The target is the hSac2 domain of human phosphatidylinositide phosphatase SAC2.

Target sequence: RSHQELISQLLQSYMKLLLPDDEKFHGGWALIDCDPSLIDATHRDVDVLLLLSNSAYYVAYYDDEVDKVNQYQRLSLENLEKIEIGPEPTLFGKPKFSCMRLHYRYKEASGYFHTLRAVMRNPEEDGKDTLQCIAEMLQITKQAMGSDLPIIEKKLERKSSKPHEDII

Starting nanobody sequence: QVQLVESGGGLVQPGGSLRLSCAASGFGFFSLYMIWVRQAPGKGPEWIAYIIGGETYTRDDSTKGRFTISRDNAKNTLYLQMTSLKPEDTALYYCAREKALSGYKKYRGPGTQVTVSS

Every structure and binding effect described here is computed, not measured.

## Variant 1: all three CDRs

The substitutions are Y33V, Y57W, A100L and G103I. Predicted outcome: a large loss of affinity. In the starting design, binder Y33 rests on target M137, Y57 lies against target H26 and N54, and A100 touches target F25 while making a backbone hydrogen bond with G28. Binder G103 only grazes target W29. The variant has no reliable pose to show which change hurts, and the starting design remains the baseline.

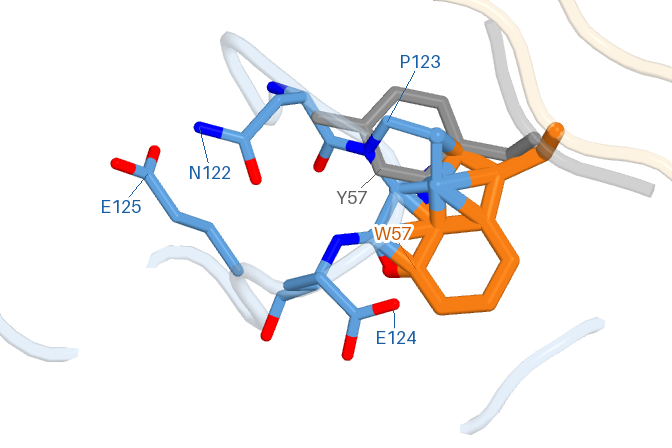
Y57W near target N122, P123, E124 and E125, with the old binder overlaid on the new pose, the old side chain gray, the new one orange and target residues blue. Here and below, any dashes link polar atoms that lie close in one sampled model; only those that persist from model to model count as bonds in the text.

## Variant 2: larger side chains in CDR3

I'd call E98F, A100L and L101R a losing set for predicted binding. Binder L101 gives up target L11, Q12 and F25, and the nanobody shifts to a pose where R101 pairs with target D47 but sits near the like-charged R117. Binder F98 and L100 both move onto target I7, and the bond to target G28 disappears. Arginine may suit the largely nonpolar L11 and F25 patch poorly. The baseline stands.

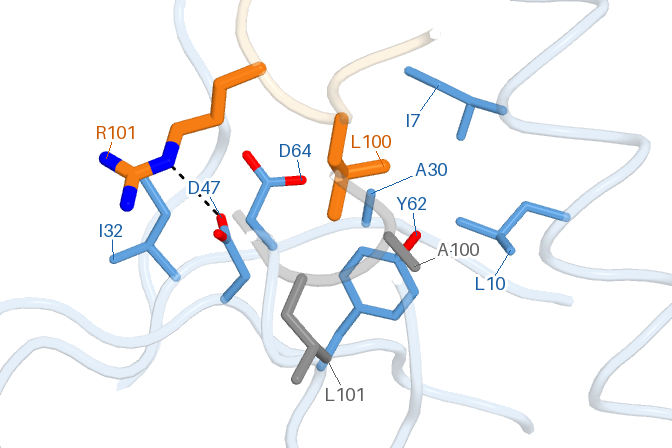
A100L and L101R near target I7, I32, D47 and Y62, with the old binder overlaid on the new pose.

## Variant 3: two tyrosines

With Y33V and Y50W, the modelled complex seems far more loosely bound, and neither is kept. Binder Y50 hydrogen-bonds to target H26 and fits against I140 and A144, while binder Y33 covers target M137. Tryptophan may crowd the first site and valine may fall short of the second, but no dependable pose emerges to confirm either.

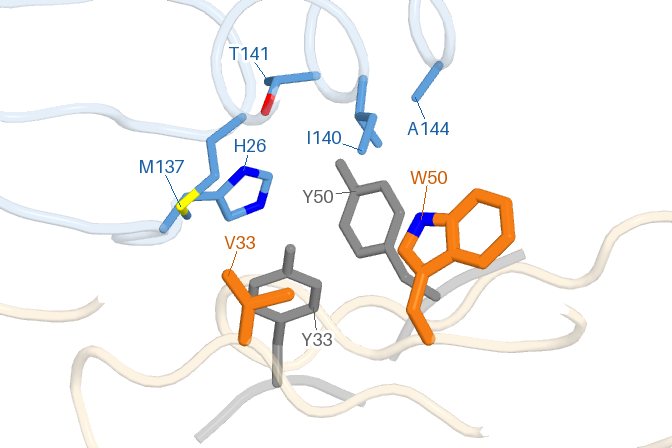
Y50W and Y33V beside target H26, M137, I140 and A144.

## Variant 4: rings and charges

In the Y33H, E98F and Y104E variant, predicted recognition of the target is slightly better. Binder E98 hardly reaches target M137, whereas F98 lies against both M137 and I140, a plausible match for a nonpolar ring. Binder H33 leaves that methionine and brushes target F25 and H26. Binder E104 has no lasting contact, and S102 gains one with target W29. All three substitutions enter the baseline.

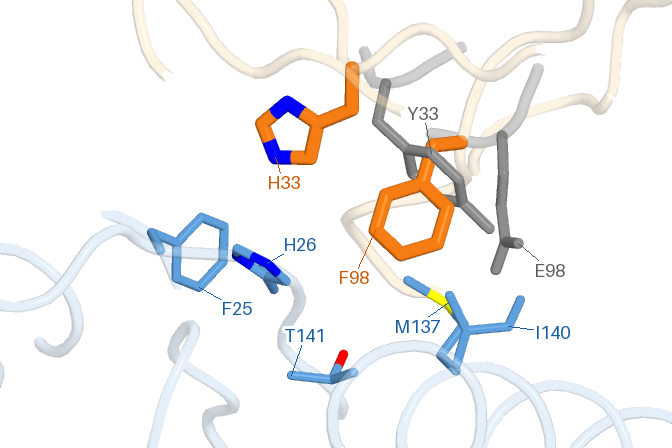
E98F and Y33H beside target F25, H26, M137 and I140.

## Variant 5: a leucine and two amides

This variant carries Y57L, R59Q and A100N. Predicted outcome: a large loss of affinity, so the baseline holds. It removes the ring lying on target H26 and N54, replaces an arginine that skims target Q143, and enlarges the residue bonded to target G28. Without a trustworthy pose, the cause stays open.

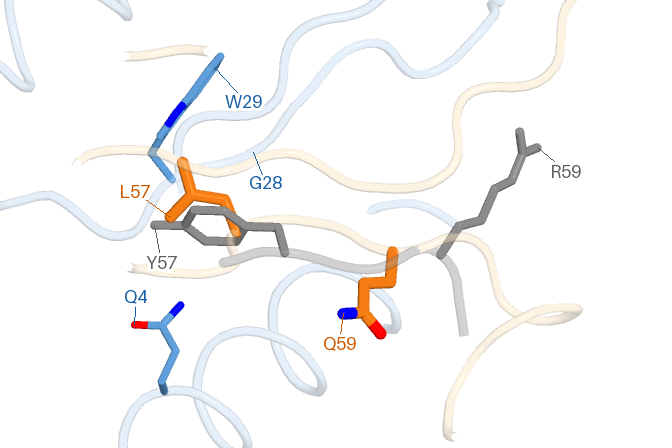
Y57L and R59Q with target Q4, G28 and W29, the old binder overlaid on the new pose.

## Variant 6: bulk in CDR2 and CDR3

I'd call G53L, A100I, L101F and S102R roughly neutral for predicted binding. The pose changes, however. Binder positions 100 and 102 lose their backbone bonds to target G28, I100 and F101 settle on target Y62, R102 forms a salt bridge with target D47, and L53 meets target S13 and Y14. The new contacts may offset the lost ones, but nothing is carried forward.

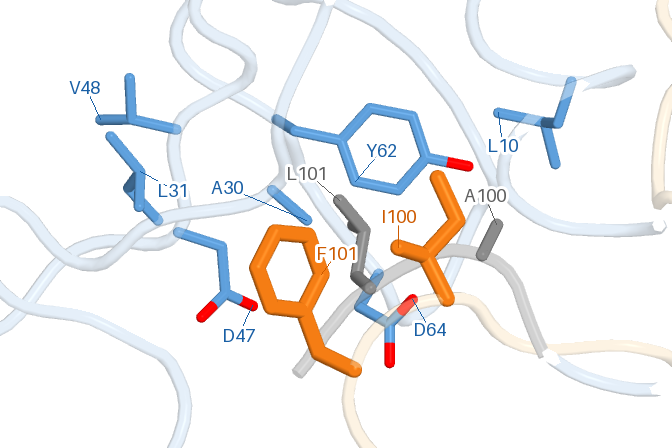
L101F and A100I near target L10, D47, Y62 and D64, with the old binder overlaid on the new pose.

## Variant 7: positions 29, 57, 100 and 102

With F29L, Y57F, A100V and S102K, the computed complex seems more loosely bound. The nanobody again leaves target G28: binder V100 lies on target L6, I7 and L10, and K102 pairs with target D64. Binder F57 trades target H26 and N54 for Q9, while position 29 has no steady contact either way. The baseline is unchanged.

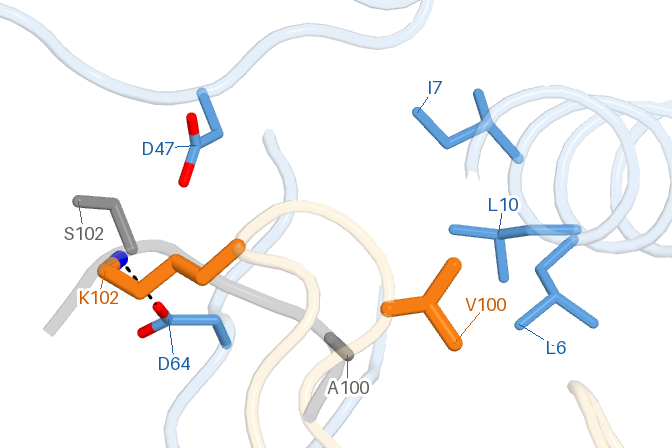
A100V and S102K near target L6, I7, L10 and D64, with the old binder overlaid on the new pose.

## Variant 8: positions 52, 100 and 106

In the I52H, A100N and K106L variant, predicted recognition is much poorer, and the set is dropped. In the baseline, binder I52 sits against target K24 and H26, A100 bonds to target G28, and K106 has no stable partner. Both variants containing A100N lack a credible pose, which casts suspicion on asparagine without isolating it.

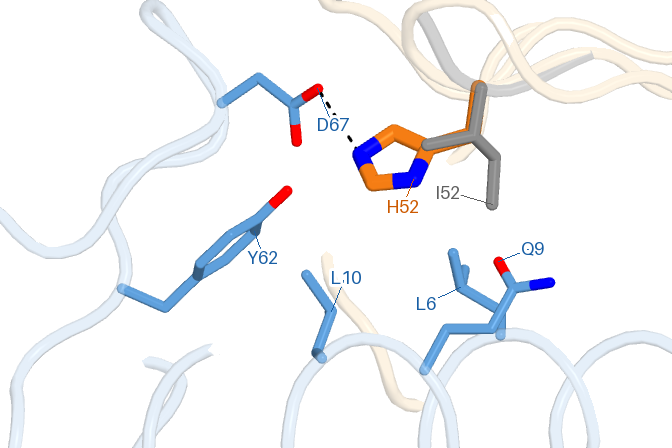
I52H with target L6, Q9, L10 and Y62, the old binder overlaid on the new pose.

## Variant 9: two small residues

The substitutions are G54D and A100S. Predicted outcome: a gain of affinity. Binder S100 keeps the backbone bond to target G28, suggesting that serine is small enough to preserve the loop's fit. Binder D54 just reaches target K24, a favorable charge match, though no salt bridge appears. Elsewhere, binder H33 and S102 gain hydrogen bonds to the backbone of target H26 and A30, respectively. The pair shares the credit and joins the baseline.

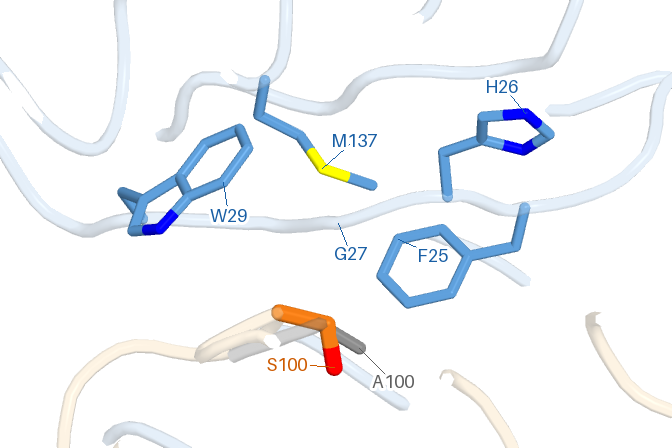
A100S beside target F25, H26, G27 and W29.

## Variant 10: positions 98 and 101

I'd call F98R with L101I about neutral for expected binding. Binder I101 covers target L11 and F25 as leucine does, and R98 exchanges contact with target M137 for a salt bridge to E136. Binder H33 and S102 lose their recent hydrogen bonds but pick up target M137 and Q4, respectively. These trades appear to cancel, and the baseline stays.

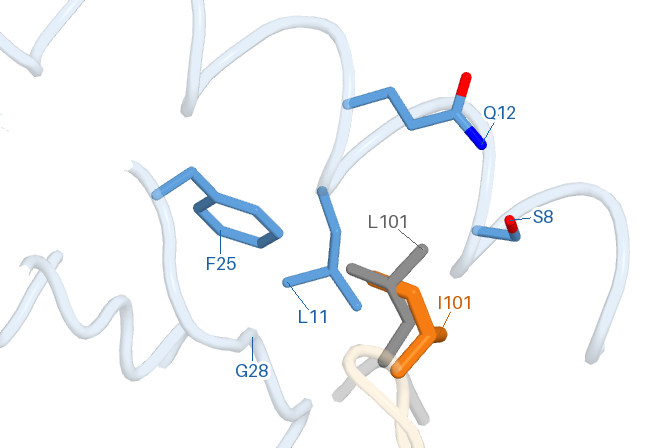
L101I beside target L11, Q12, F25 and G28.

## Variant 11: positions 33 and 59

With H33T and R59Y, the modelled complex seems much more loosely bound, so neither is retained. Binder H33 leans on target H26 and bonds to its backbone, while R59 scarcely meets target Q143. The variant cannot be placed reliably. Taken with the two Y33V variants, this suggests that position 33 needs a ring, although it never changes alone.

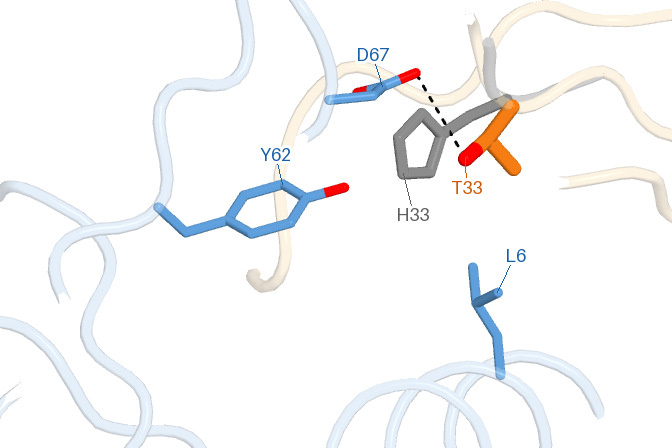
H33T with target L6, Y62 and D67, the old binder overlaid on the new pose.

## Variant 12: redistributing phenylalanines

In the H33F, E55A, F98R and E104F variant, predicted recognition is better. Where binder E104 has no steady partner, F104 nestles against target W29, T130, C133 and I134, a mostly nonpolar surface suited to an aromatic ring. Binder F33 gives up the bond to target H26 and joins R98 on target M137, while A55 still touches target K24.

The backbone bond to target G28 passes from binder S100 to L101, which releases target L11, and S102 loses its bond to target A30. The new packing at binder F104 is an attractive explanation, but it is not tested alone. All four substitutions enter the baseline.

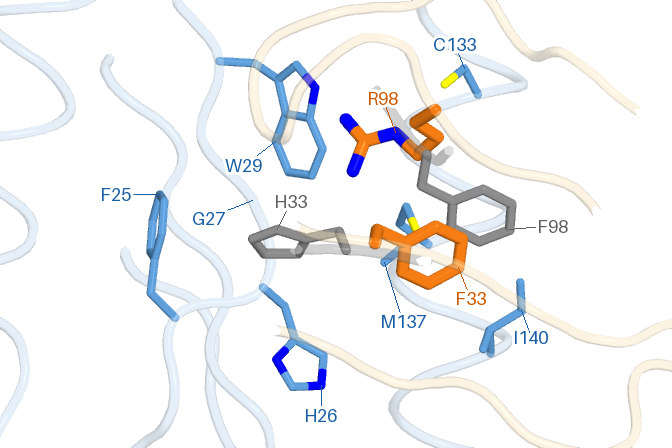
F98R and H33F beside target H26, W29, C133 and M137.

## Variant 13: phenylalanines and arginines

This variant combines Y57F, R98F, L101R and S102R. Predicted outcome: a large loss of affinity. In the baseline, binder L101 lies on target F25 and H26 and bonds to G28, with S102 lightly touching nearby. Adjacent arginines may be too bulky and charged there. Binder Y57 and R98 also hold contacts, with target H26 and M137 respectively, and no convincing pose separates the effects. The baseline stands.

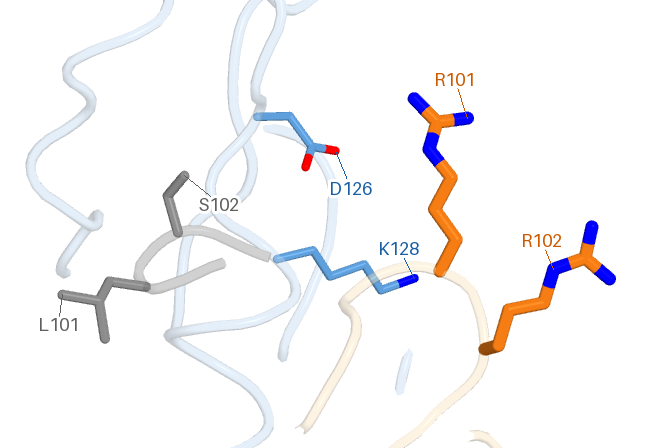
L101R and S102R with target D126 and K128, the old binder overlaid on the new pose.

## Variant 14: CDR1 and CDR3

I'd call F33H, R98F, L101Y and F104S a loser for predicted binding. Binder H33 recovers its bond to target H26, F98 covers target M137 and I140, and Y101 keeps the bond to target G28 while moving onto Q4 and L11. Binder S104, however, only grazes target C133. Uncovering that nonpolar patch may outweigh the recovered contacts. None of the four is kept.

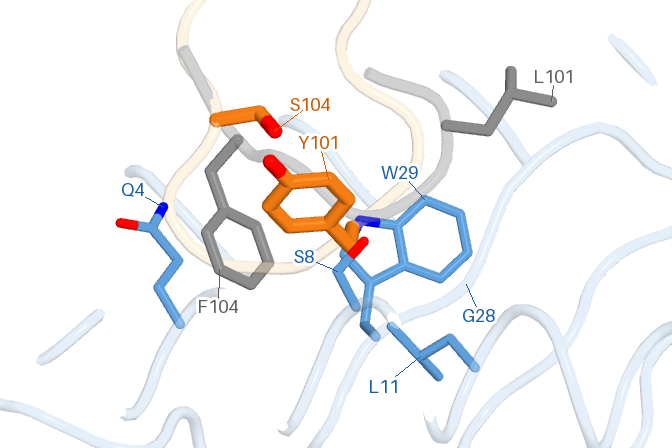
L101Y and F104S near target Q4, L11, G28 and W29, with the old binder overlaid on the new pose.

## Variant 15: positions 55, 57 and 104

With A55Y, Y57H and F104I, the computed complex seems less tightly bound. Binder Y55 spreads from target K24 onto H26 and N54, which H57 leaves for the backbone of target A144. Binder I104 retains only target T130, and L101 loses its bond to target G28. Hydrophobicity alone may not replace a broad ring at position 104. The baseline holds.

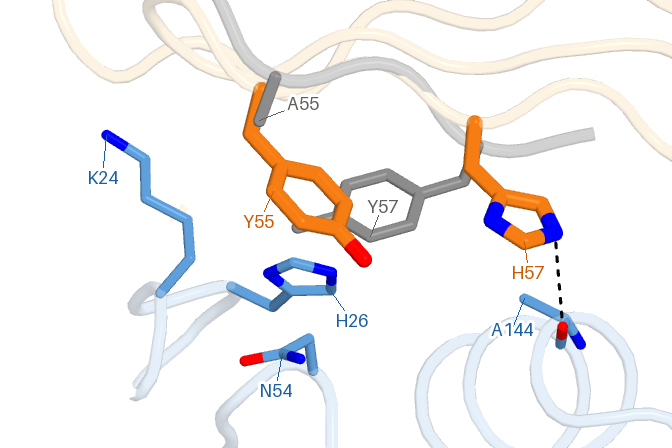
Y57H and A55Y beside target K24, H26, N54 and A144.

## Variant 16: positions 50, 58, 98 and 106

In the Y50H, T58L, R98W and K106R variant, predicted recognition is far poorer, and the set is discarded. In the baseline, binder Y50 spans target H26, I140 and A144, T58 skims target A144, R98 rests on target M137, and K106 forms a salt bridge with target E136. No reliable pose remains, as with Y50W, so losing that tyrosine is a reasonable suspect.

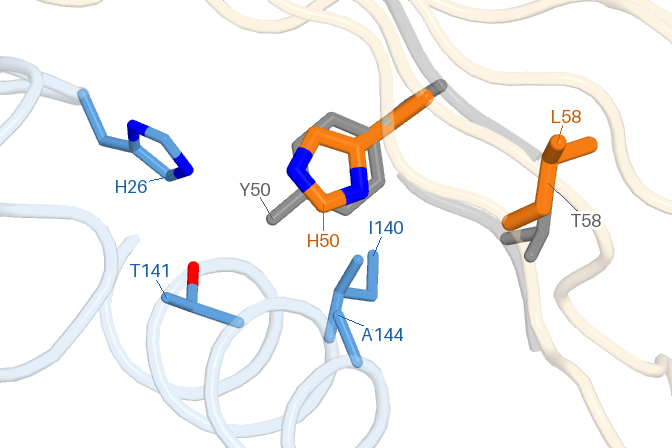
Y50H and T58L beside target H26, I140, T141 and A144.

## The resulting design

Variant 12 is the best overall and is predicted to bind far better than the start. Its net substitutions are Y33F, G54D, E55A, E98R, A100S and Y104F.

Final sequence: QVQLVESGGGLVQPGGSLRLSCAASGFGFFSLFMIWVRQAPGKGPEWIAYIIGDATYTRDDSTKGRFTISRDNAKNTLYLQMTSLKPEDTALYYCARRKSLSGFKKYRGPGTQVTVSS

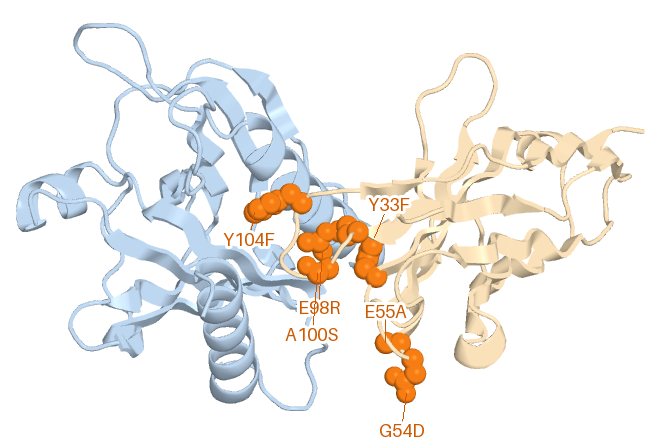
The final complex, with the target pale blue, the binder pale orange and side chains that differ from the start as orange spheres.

The predictions favor a binder that covers the target helix from T130 to A144 with aromatic and nonpolar side chains: F104 on target C133, I134 and nearby W29, F33 on target M137, and the unvaried I35 and W47 on target I140. Binder position 98 accepts phenylalanine or arginine, and K106 supplies a countercharge to target E136.

Alongside that helix, the models favor keeping binder Y50, I52 and Y57 around target H26, with a small residue at 100 and an aliphatic one at 101 so that the CDR3 backbone can bond to target G28. They disfavor replacing either tyrosine, or placing valine or threonine at 33, anything larger than serine at 100, positive charge at 101 or 102, or serine or isoleucine at 104. Each of these preferences is inferred from substitutions made in combination.